# Design review: a minibinder against an Austropuccinia psidii RNase H-like domain protein

The target is the reverse transcriptase/retrotransposon-derived protein RNase H-like domain-containing protein from Austropuccinia psidii MF-1.

Target sequence: MTVYKCKAFESLRQALTTAPLLLMPDFDLRFKLYIDASGDGLGAALHQAQIINDKPMEGPIFFISRKIKPTEARYGASQIKLLCLACALKKLDYFLEGCVLEVITDCNTVKSL

Starting binder sequence: PPRWVPLITKDGNLLLINVSSSVKVEIIEQIADDEYRIRINGQEFTVRMTEEQLEEFLREVLN

This is the structural model for those sequences.
Amino acid sequence: MTVYKCKAFESLRQALTTAPLLLMPDFDLRFKLYIDASGDGLGAALHQAQIINDKPMEGPIFFISRKIKPTEARYGASQIKLLCLACALKKLDYFLEGCVLEVITDCNTVKSL
Amino acid sequence: PPRWVPLITKDGNLLLINVSSSVKVEIIEQIADDEYRIRINGQEFTVRMTEEQLEEFLREVLN
């Protein structure tokens, strides 16, 4: 169906033109790491609050994701969130050398290190 | 390899400092026995730590 093919093309075009706006990192400012982990996967978003054109703006810089492994399916909620943080820190350690990172989470175990 | 040194803000948020020779730390004031205002790389934080914990933190970051 011709109409069917046109819809598929429009969906692809819209996906390519609606990608999130990413900020360039400012390595003199602190970063924020939002972690979100579940039994389906580990996810993290690196953000930063910047002053752009005299206006405060917070936005994403980088996204990290990984599927949960079968051996990790037994972890409790707090354990899976700590794993998510550890995985994210390993991926970020050289990128954020000498930087300050604030971890944003509702998990008290992560906050109490 | 880089290492992350933790701090806890007055509000209970976790801060992680990725230690390198470029990290600059200033102690601005002691607000209470377990509360300090500090500046790290130009950003100010109020952190919950004792004097002993602060000395250990400085040893970890500046060495």
């Amino acid at each position: 169906m011709t109409v069917y093919k046109c819809k598929a093309f429009e969906s692809l075009r819209q996906a390519l033109t609606t990608a999130p706006l990413l900020l360039m990192p400012d390595f003199d400012l602190r970063f924020k790491l939002y972690i979100d982990a579940s039994g389906d996967g580990l996810g993290a978003a690196l953000h930063q609050a910047q002053i752009i054109n005299d206006k405060p703006m917070e936005g994403p810089i980088f996204f990290i994701s990984r599927k949960i492994k079968p051996t990790e399916a037994r972890y409790g909620a707090s354990q899976i969130k700590l794993l998510c943080l550890a995985c994210a820190l390993k991926k970020l350690d050289y990128f954020l050398e000498g930087c300050v990172l604030e971890v944003i989470t509702d998990c008290n175990t992560v906050k109490s290190l | 390899p880089p290492r992350w040194v933790p701090l806890i803000t007055k509000d209970g948020n976790l801060l992680l400092i990725n230690v390198s020779s470029s990290v600059k730390v200033e102690i601005i004031e002691q607000i209470a026995d377990d509360e300090y205002r500090i500046r790290i790389n130009g950003q100010e934080f109020t952190v919950r730590m004792t004097e002993e914990q602060l000395e250990e933190f400085l040893r970890e970051v500046l060495n």

All structures and binding effects described here are computed predictions, not laboratory measurements.

## The paired strands and the patch at target R30

Variant 1, L16→W/V23→H, is predicted to bind worse than the starting design, which serves as the template. Binder L16, on strand 2, shares a backbone hydrogen bond with target L101 and rests against target L89 and V103. Tryptophan keeps these contacts and also reaches target L85 and L113. Meanwhile, H23 gives up valine's contact with target G98, and binder N13 loses its hydrogen bond to target E102. The indole may be too bulky here, though the effects of the two mutations cannot be separated.

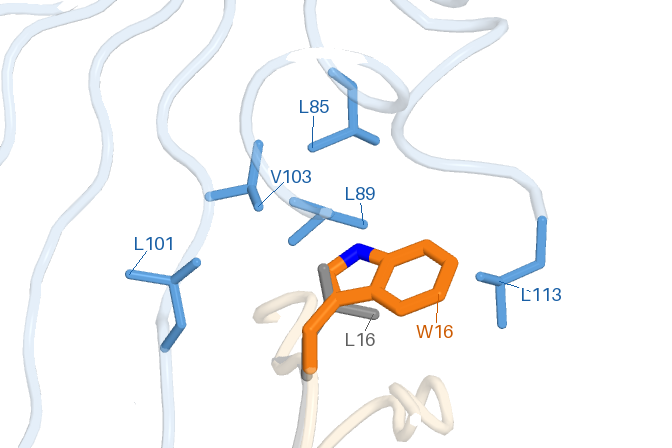
L16→W beside target L85, L89, V103 and L113, with the old side chain gray, the new one orange and target residues blue. Throughout, dashed lines are the polar contacts of just the one model drawn; only those that persist from model to model count as bonds in the text.

Variant 2, P6→V/F45→R, is computed to be strongly unfavorable. In the template, F45 on binder strand 5 lies against target R30 and V100. Arginine loses this packing and brings a positive charge close to target R30, so repulsion plausibly adds to the cost of removing the ring. V6 also lacks the contact that proline makes with target L113.

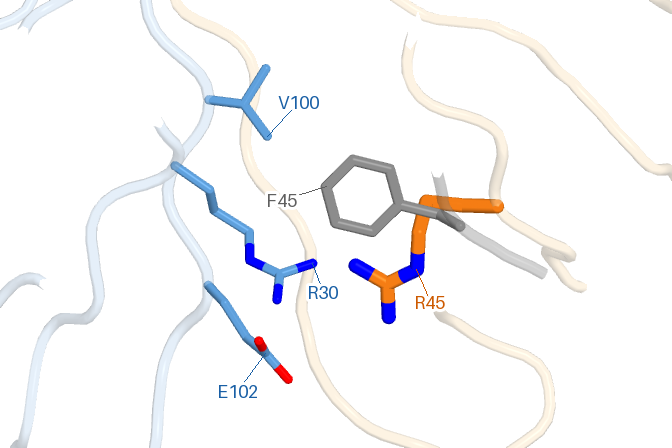
F45→R with target R30, V100 and E102.

With L14→F/L16→R in variant 3, the modelled interaction gets far weaker. Both leucines belong to the binder strand that pairs with the target: L14 bonds to the backbone of target V103 and touches V103 and V110, while L16 faces target L89 and V103. The mutant cannot be placed reliably on the target, so there are no new contacts to interpret. A charge among nonpolar side chains is a likely problem, and the larger ring at position 14 may contribute.

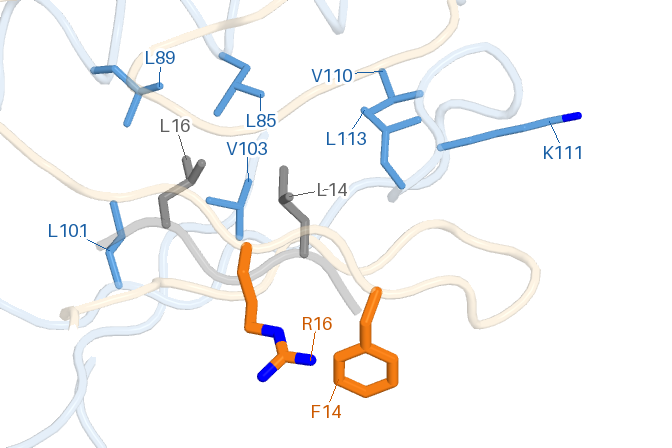
L14→F/L16→R with target L89, L101, V103, V110 and their neighbors.

Variant 4, L16→F/N41→D, is predicted to bind about as well as the template, which stays in place. Phenylalanine preserves leucine's contacts and adds target L85. D41, in a binder loop, loses the hydrogen bond to the backbone of target G98, as might be expected when an amide donor becomes a carboxylate. The bond from binder N13 to target E102 also goes, while binder W4 gains contact with target L92. Gains and losses may simply cancel.

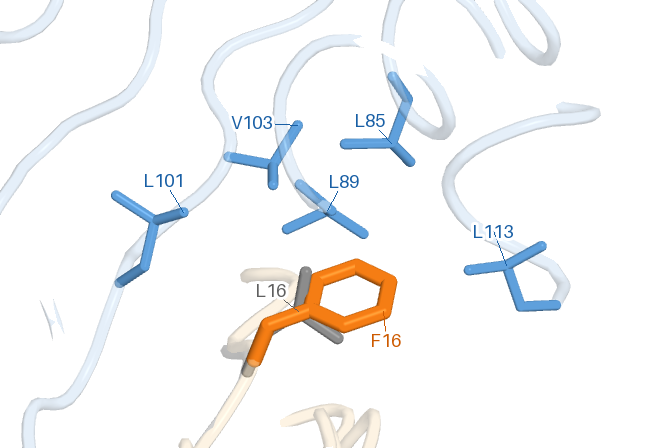
L16→F among target L85, L89, L101 and V103.

## The ends of binder strand 2, near target E102 and E97

For variant 5, N13→H/K24→R, the modelled interaction is essentially unchanged, and neither mutation is kept. Histidine takes over asparagine's hydrogen bond to target E102, which suggests that another polar donor can do this job. Position 24, on binder strand 3, has no lasting contact with the target as either lysine or arginine.

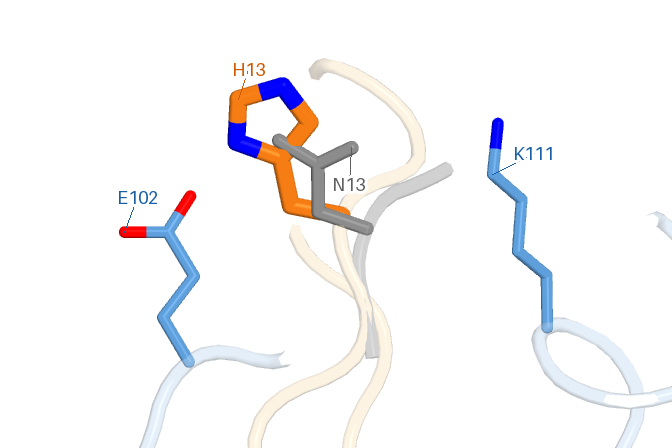
N13→H next to target E102 and K111.

Variant 6, L14→A/N18→W, is far inferior by the score. Alanine retains the backbone bond to target V103 but no longer covers target V103 and V110 with its side chain. In the template, binder N18 hydrogen-bonds to the backbone of target D93 and L96 and pairs its own backbone with target G98 and C99. Tryptophan lies against target D93, E97 and G98, but of those bonds it keeps only the one to C99. Binder P2 also leaves target D93 and Y94. Both the lost nonpolar packing and the lost polar network probably matter.

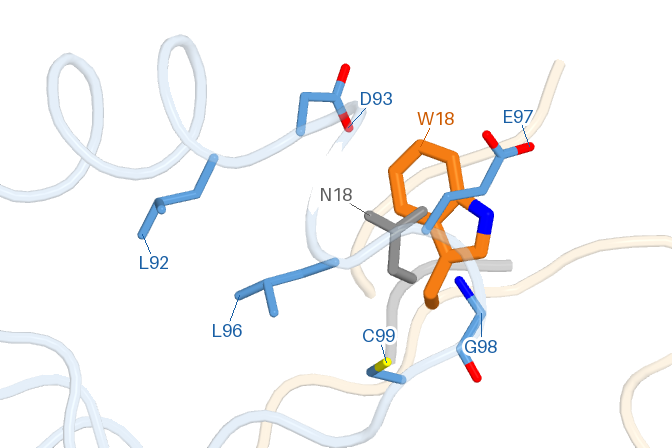
N18→W with target D93, L96, E97, G98 and C99.

Variant 7, P1→S/S20→N, is computed to be favorable and becomes the template. Binder P1 only grazes target Y94, and serine there has no persistent contact. In the binder loop after strand 2, N20 leans on target E97 just as S20 does. The contacts do not explain the gain, and neither mutation can be credited alone.

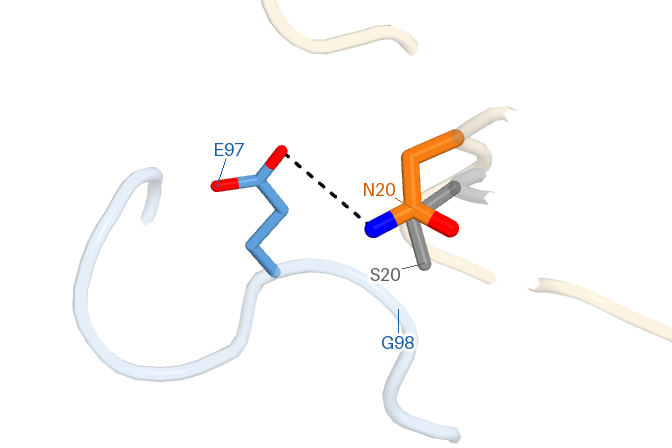
S20→N beside target E97 and G98.

## Target R30 and E102, and the nonpolar face at L89

Variant 8 adds N13→E/F45→K and is predicted to bind much worse than the new template. E13 forms a salt bridge with target R30, but it trades the hydrogen bond to target E102 for a close approach of two negative charges. K45 loses the ring's contacts with target R30 and V100 and, like arginine before it, puts a positive charge near R30. Binder I40 and Q43 lose contacts as well. With opposite charges close together on the target, a side chain attracted to one can apparently be repelled by the other.

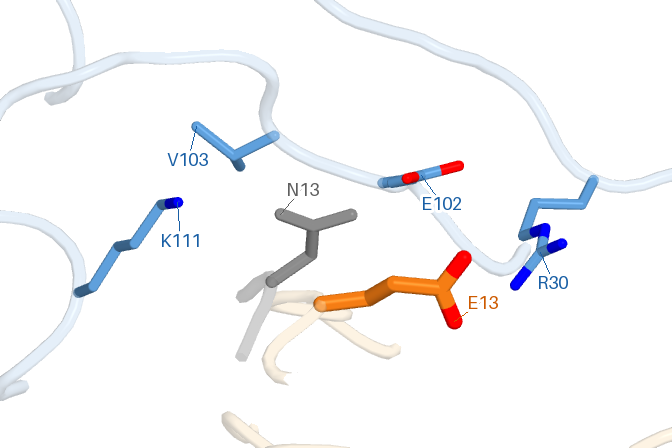
N13→E with target R30, E102, V103 and K111.

The modelled interaction also gets much weaker in variant 9, L15→R/N20→Q. Binder L15 spans target V100 and E102 in the template. Arginine makes a salt bridge with E102, but it leaves V100 and comes near the like charge of target R30, while binder Q43 loses its hold on target D28 and L29. Q20 still touches target E97. The changed contacts point toward position 15, where the salt bridge seems not to repay what it displaces.

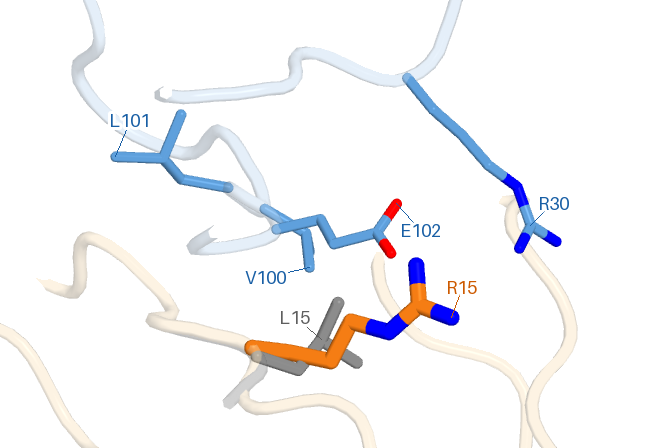
L15→R among target R30, V100 and E102.

Variant 10, L16→M/N20→T, is inferior by the score. Methionine keeps the backbone bond to target L101 and the contact with target L89, but loses target V103. T20 remains against target E97. A flexible, unbranched chain may fill the site less well than leucine, although a cost from threonine in the loop cannot be excluded.

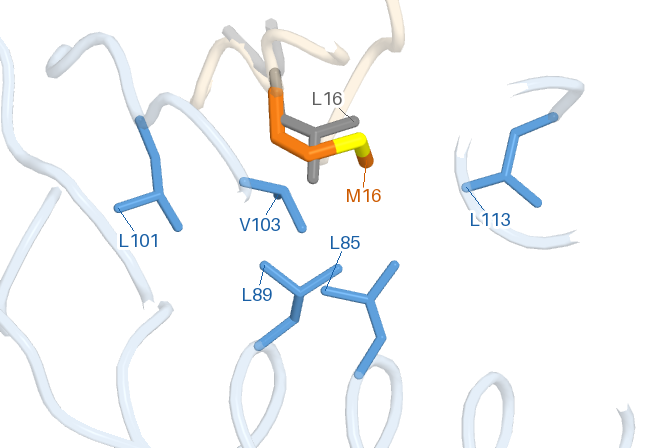
L16→M with target L89, L101, V103 and nearby leucines.

## The target D28–R30 loop and V100

Variant 11, V23→T/Q43→L, is predicted to bind better, and both mutations pass into the template. Q43, on binder strand 5, hydrogen-bonds to the backbone of target D28 and R30 and lies against L29 and R30. Leucine drops the bonds and keeps the packing. T23 no longer touches target G98, while binder I17 gains contact with target V100. One reading is that a nonpolar partner suits target L29 and the aliphatic part of R30, and that the lost bonds are worth little in competition with water. The share due to T23 is unknown.

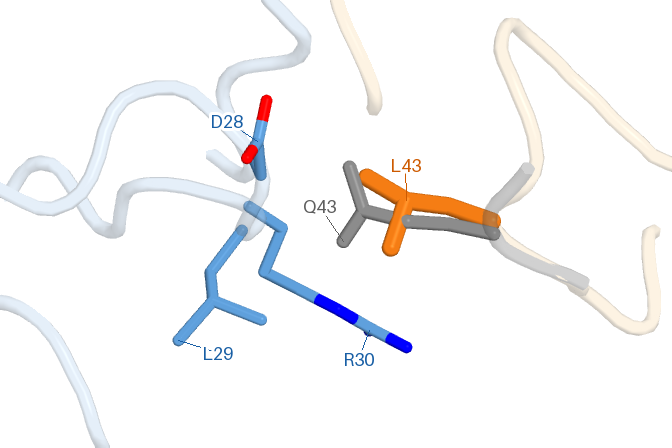
Q43→L beside target D28, L29 and R30.

Variant 12, F45→Y/L62→R, is computed to be roughly neutral and is not carried forward. Tyrosine covers target R30 and V100 as phenylalanine does, consistent with the aromatic ring being the useful feature. Binder I17 loses target V100 and binder L43 loses target R30, without an evident net cost. Position 62, in the binder helix, makes no stable target contact before or after.

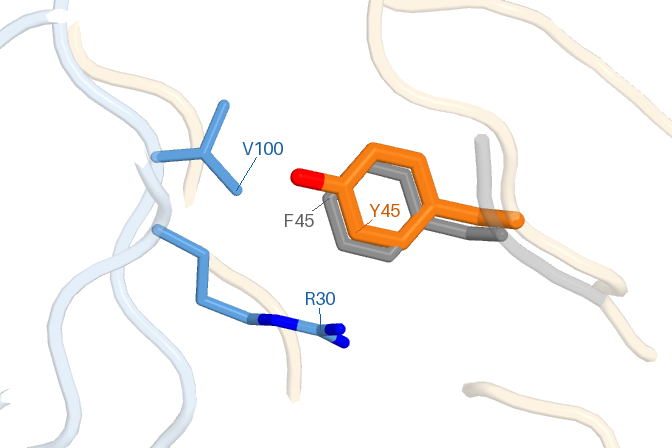
F45→Y with target R30 and V100.

With I17→V/K24→R in variant 13, the modelled interaction gets stronger, making this the template. Valine on binder strand 2 keeps isoleucine's contact with target V100 using a smaller side chain, and R24 does not engage the target. K24→R also appears in the neutral variant 5, which hints that valine matters more, perhaps through an easier fit. Neither mutation is tested alone, however, and the contacts show no clear cause.

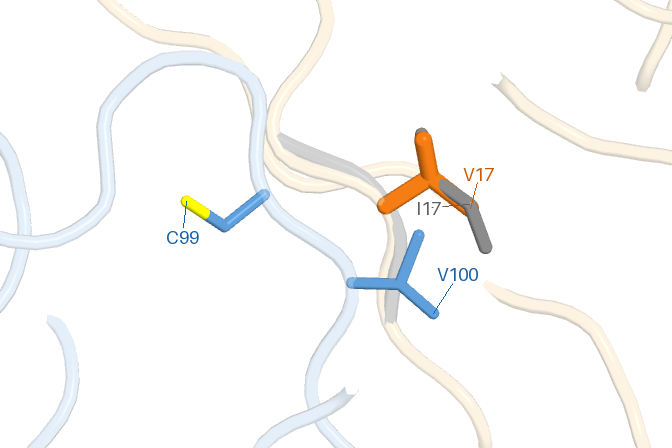
I17→V next to target C99 and V100.

## Binder positions 45 and 15 over target V100

Variant 14, T9→V/F45→A, is computed to be highly unfavorable. Alanine loses target V100 and only brushes R30, while binder L43 and L15 pick up contacts with those two residues, respectively. V9 loses no more than a marginal contact with target E102. Since no charge is introduced, the result suggests that removing the ring at position 45 is costly even without repulsion, and that its neighbors cannot make up for it.

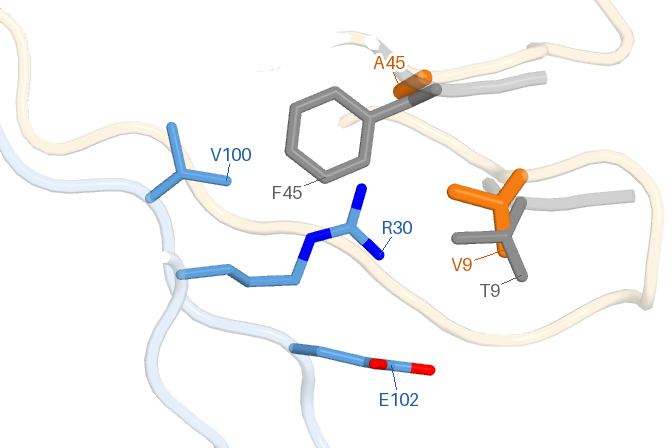
F45→A/T9→V with target R30, V100 and E102.

Variant 15, I8→E/L15→Q, is predicted to bind far worse. Glutamine stays against target E102 and gains a hydrogen bond to target R30, but both it and binder I40 lose target V100, which binder L43 now touches. E8 gives up isoleucine's faint contact with target K111 and forms no salt bridge there. As with arginine at position 15, a new polar interaction seems a poor exchange for leucine's fit, though E8 could also disturb binder strand 1.

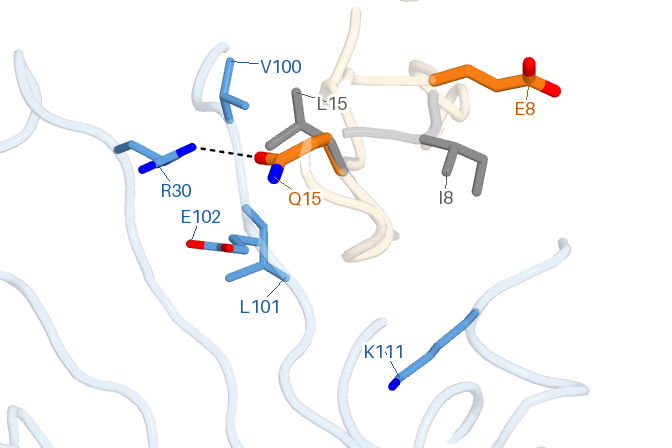
L15→Q/I8→E with target R30, V100, E102 and K111.

Variant 16, G12→S/L15→F, is greatly inferior by the score. Phenylalanine retains target V100 and E102 and adds R30, yet binder N13 loses target E102 and binder I40 again loses target V100. S12, like glycine, just grazes target K111. The ring may crowd its neighbors, which would mean that position 15 needs leucine's shape as well as its nonpolar character. Replacing glycine could also strain the binder backbone.

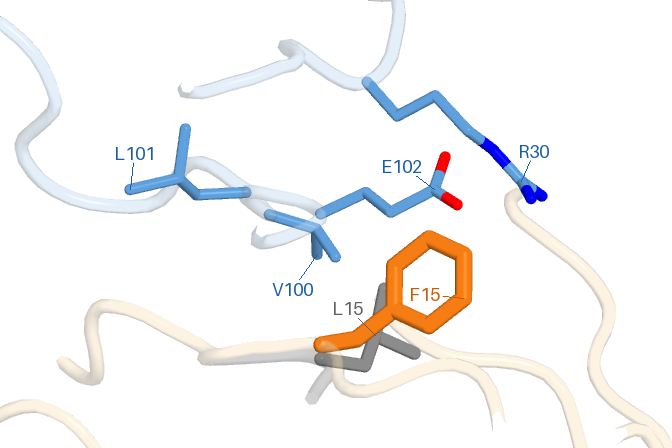
L15→F among target R30, V100 and E102.

## The interface as a whole

The best design is variant 13, which carries P1→S/I17→V/S20→N/V23→T/K24→R/Q43→L and is predicted to bind far better than the starting design. Its interface is modelled with confidence.

Final binder sequence: SPRWVPLITKDGNLLLVNVNSSTRVEIIEQIADDEYRIRINGLEFTVRMTEEQLEEFLREVLN

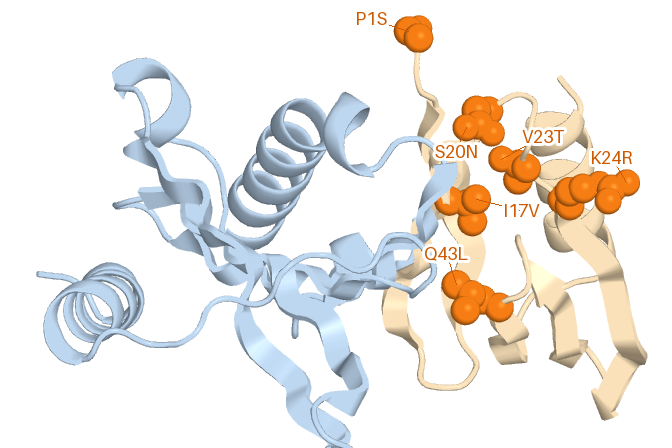
The whole final complex, with the target pale blue, the binder pale orange and the side chains that differ from the start as orange spheres.

The predictions favor a binder that extends the target's sheet, with backbone bonds from binder L14 to target V103, L16 to target L101, and N18 to target G98 and C99. On one face, binder W4, L14 and L16 cover a nonpolar surface that includes target L89, L92, L96, V103 and L113. Leucine suits position 16 and phenylalanine appears tolerated, whereas variants with tryptophan, methionine or especially arginine fare worse. Position 18 appears to want a small amide that can bond to the target backbone, and position 13 a donor such as asparagine or histidine for target E102.

Around target L29, R30 and V100, the predictions favor closely fitted nonpolar side chains on the binder: leucine at 15 and 43, valine at 17, isoleucine at 40, and phenylalanine or tyrosine at 45. They disfavor positive charge near target R30, negative charge near target E102, loss of the ring at 45, and polar or bulkier replacements for L15, even when these add a salt bridge, a hydrogen bond or extra contact. Because every variant changes a pair of residues, each preference at a single position remains an inference.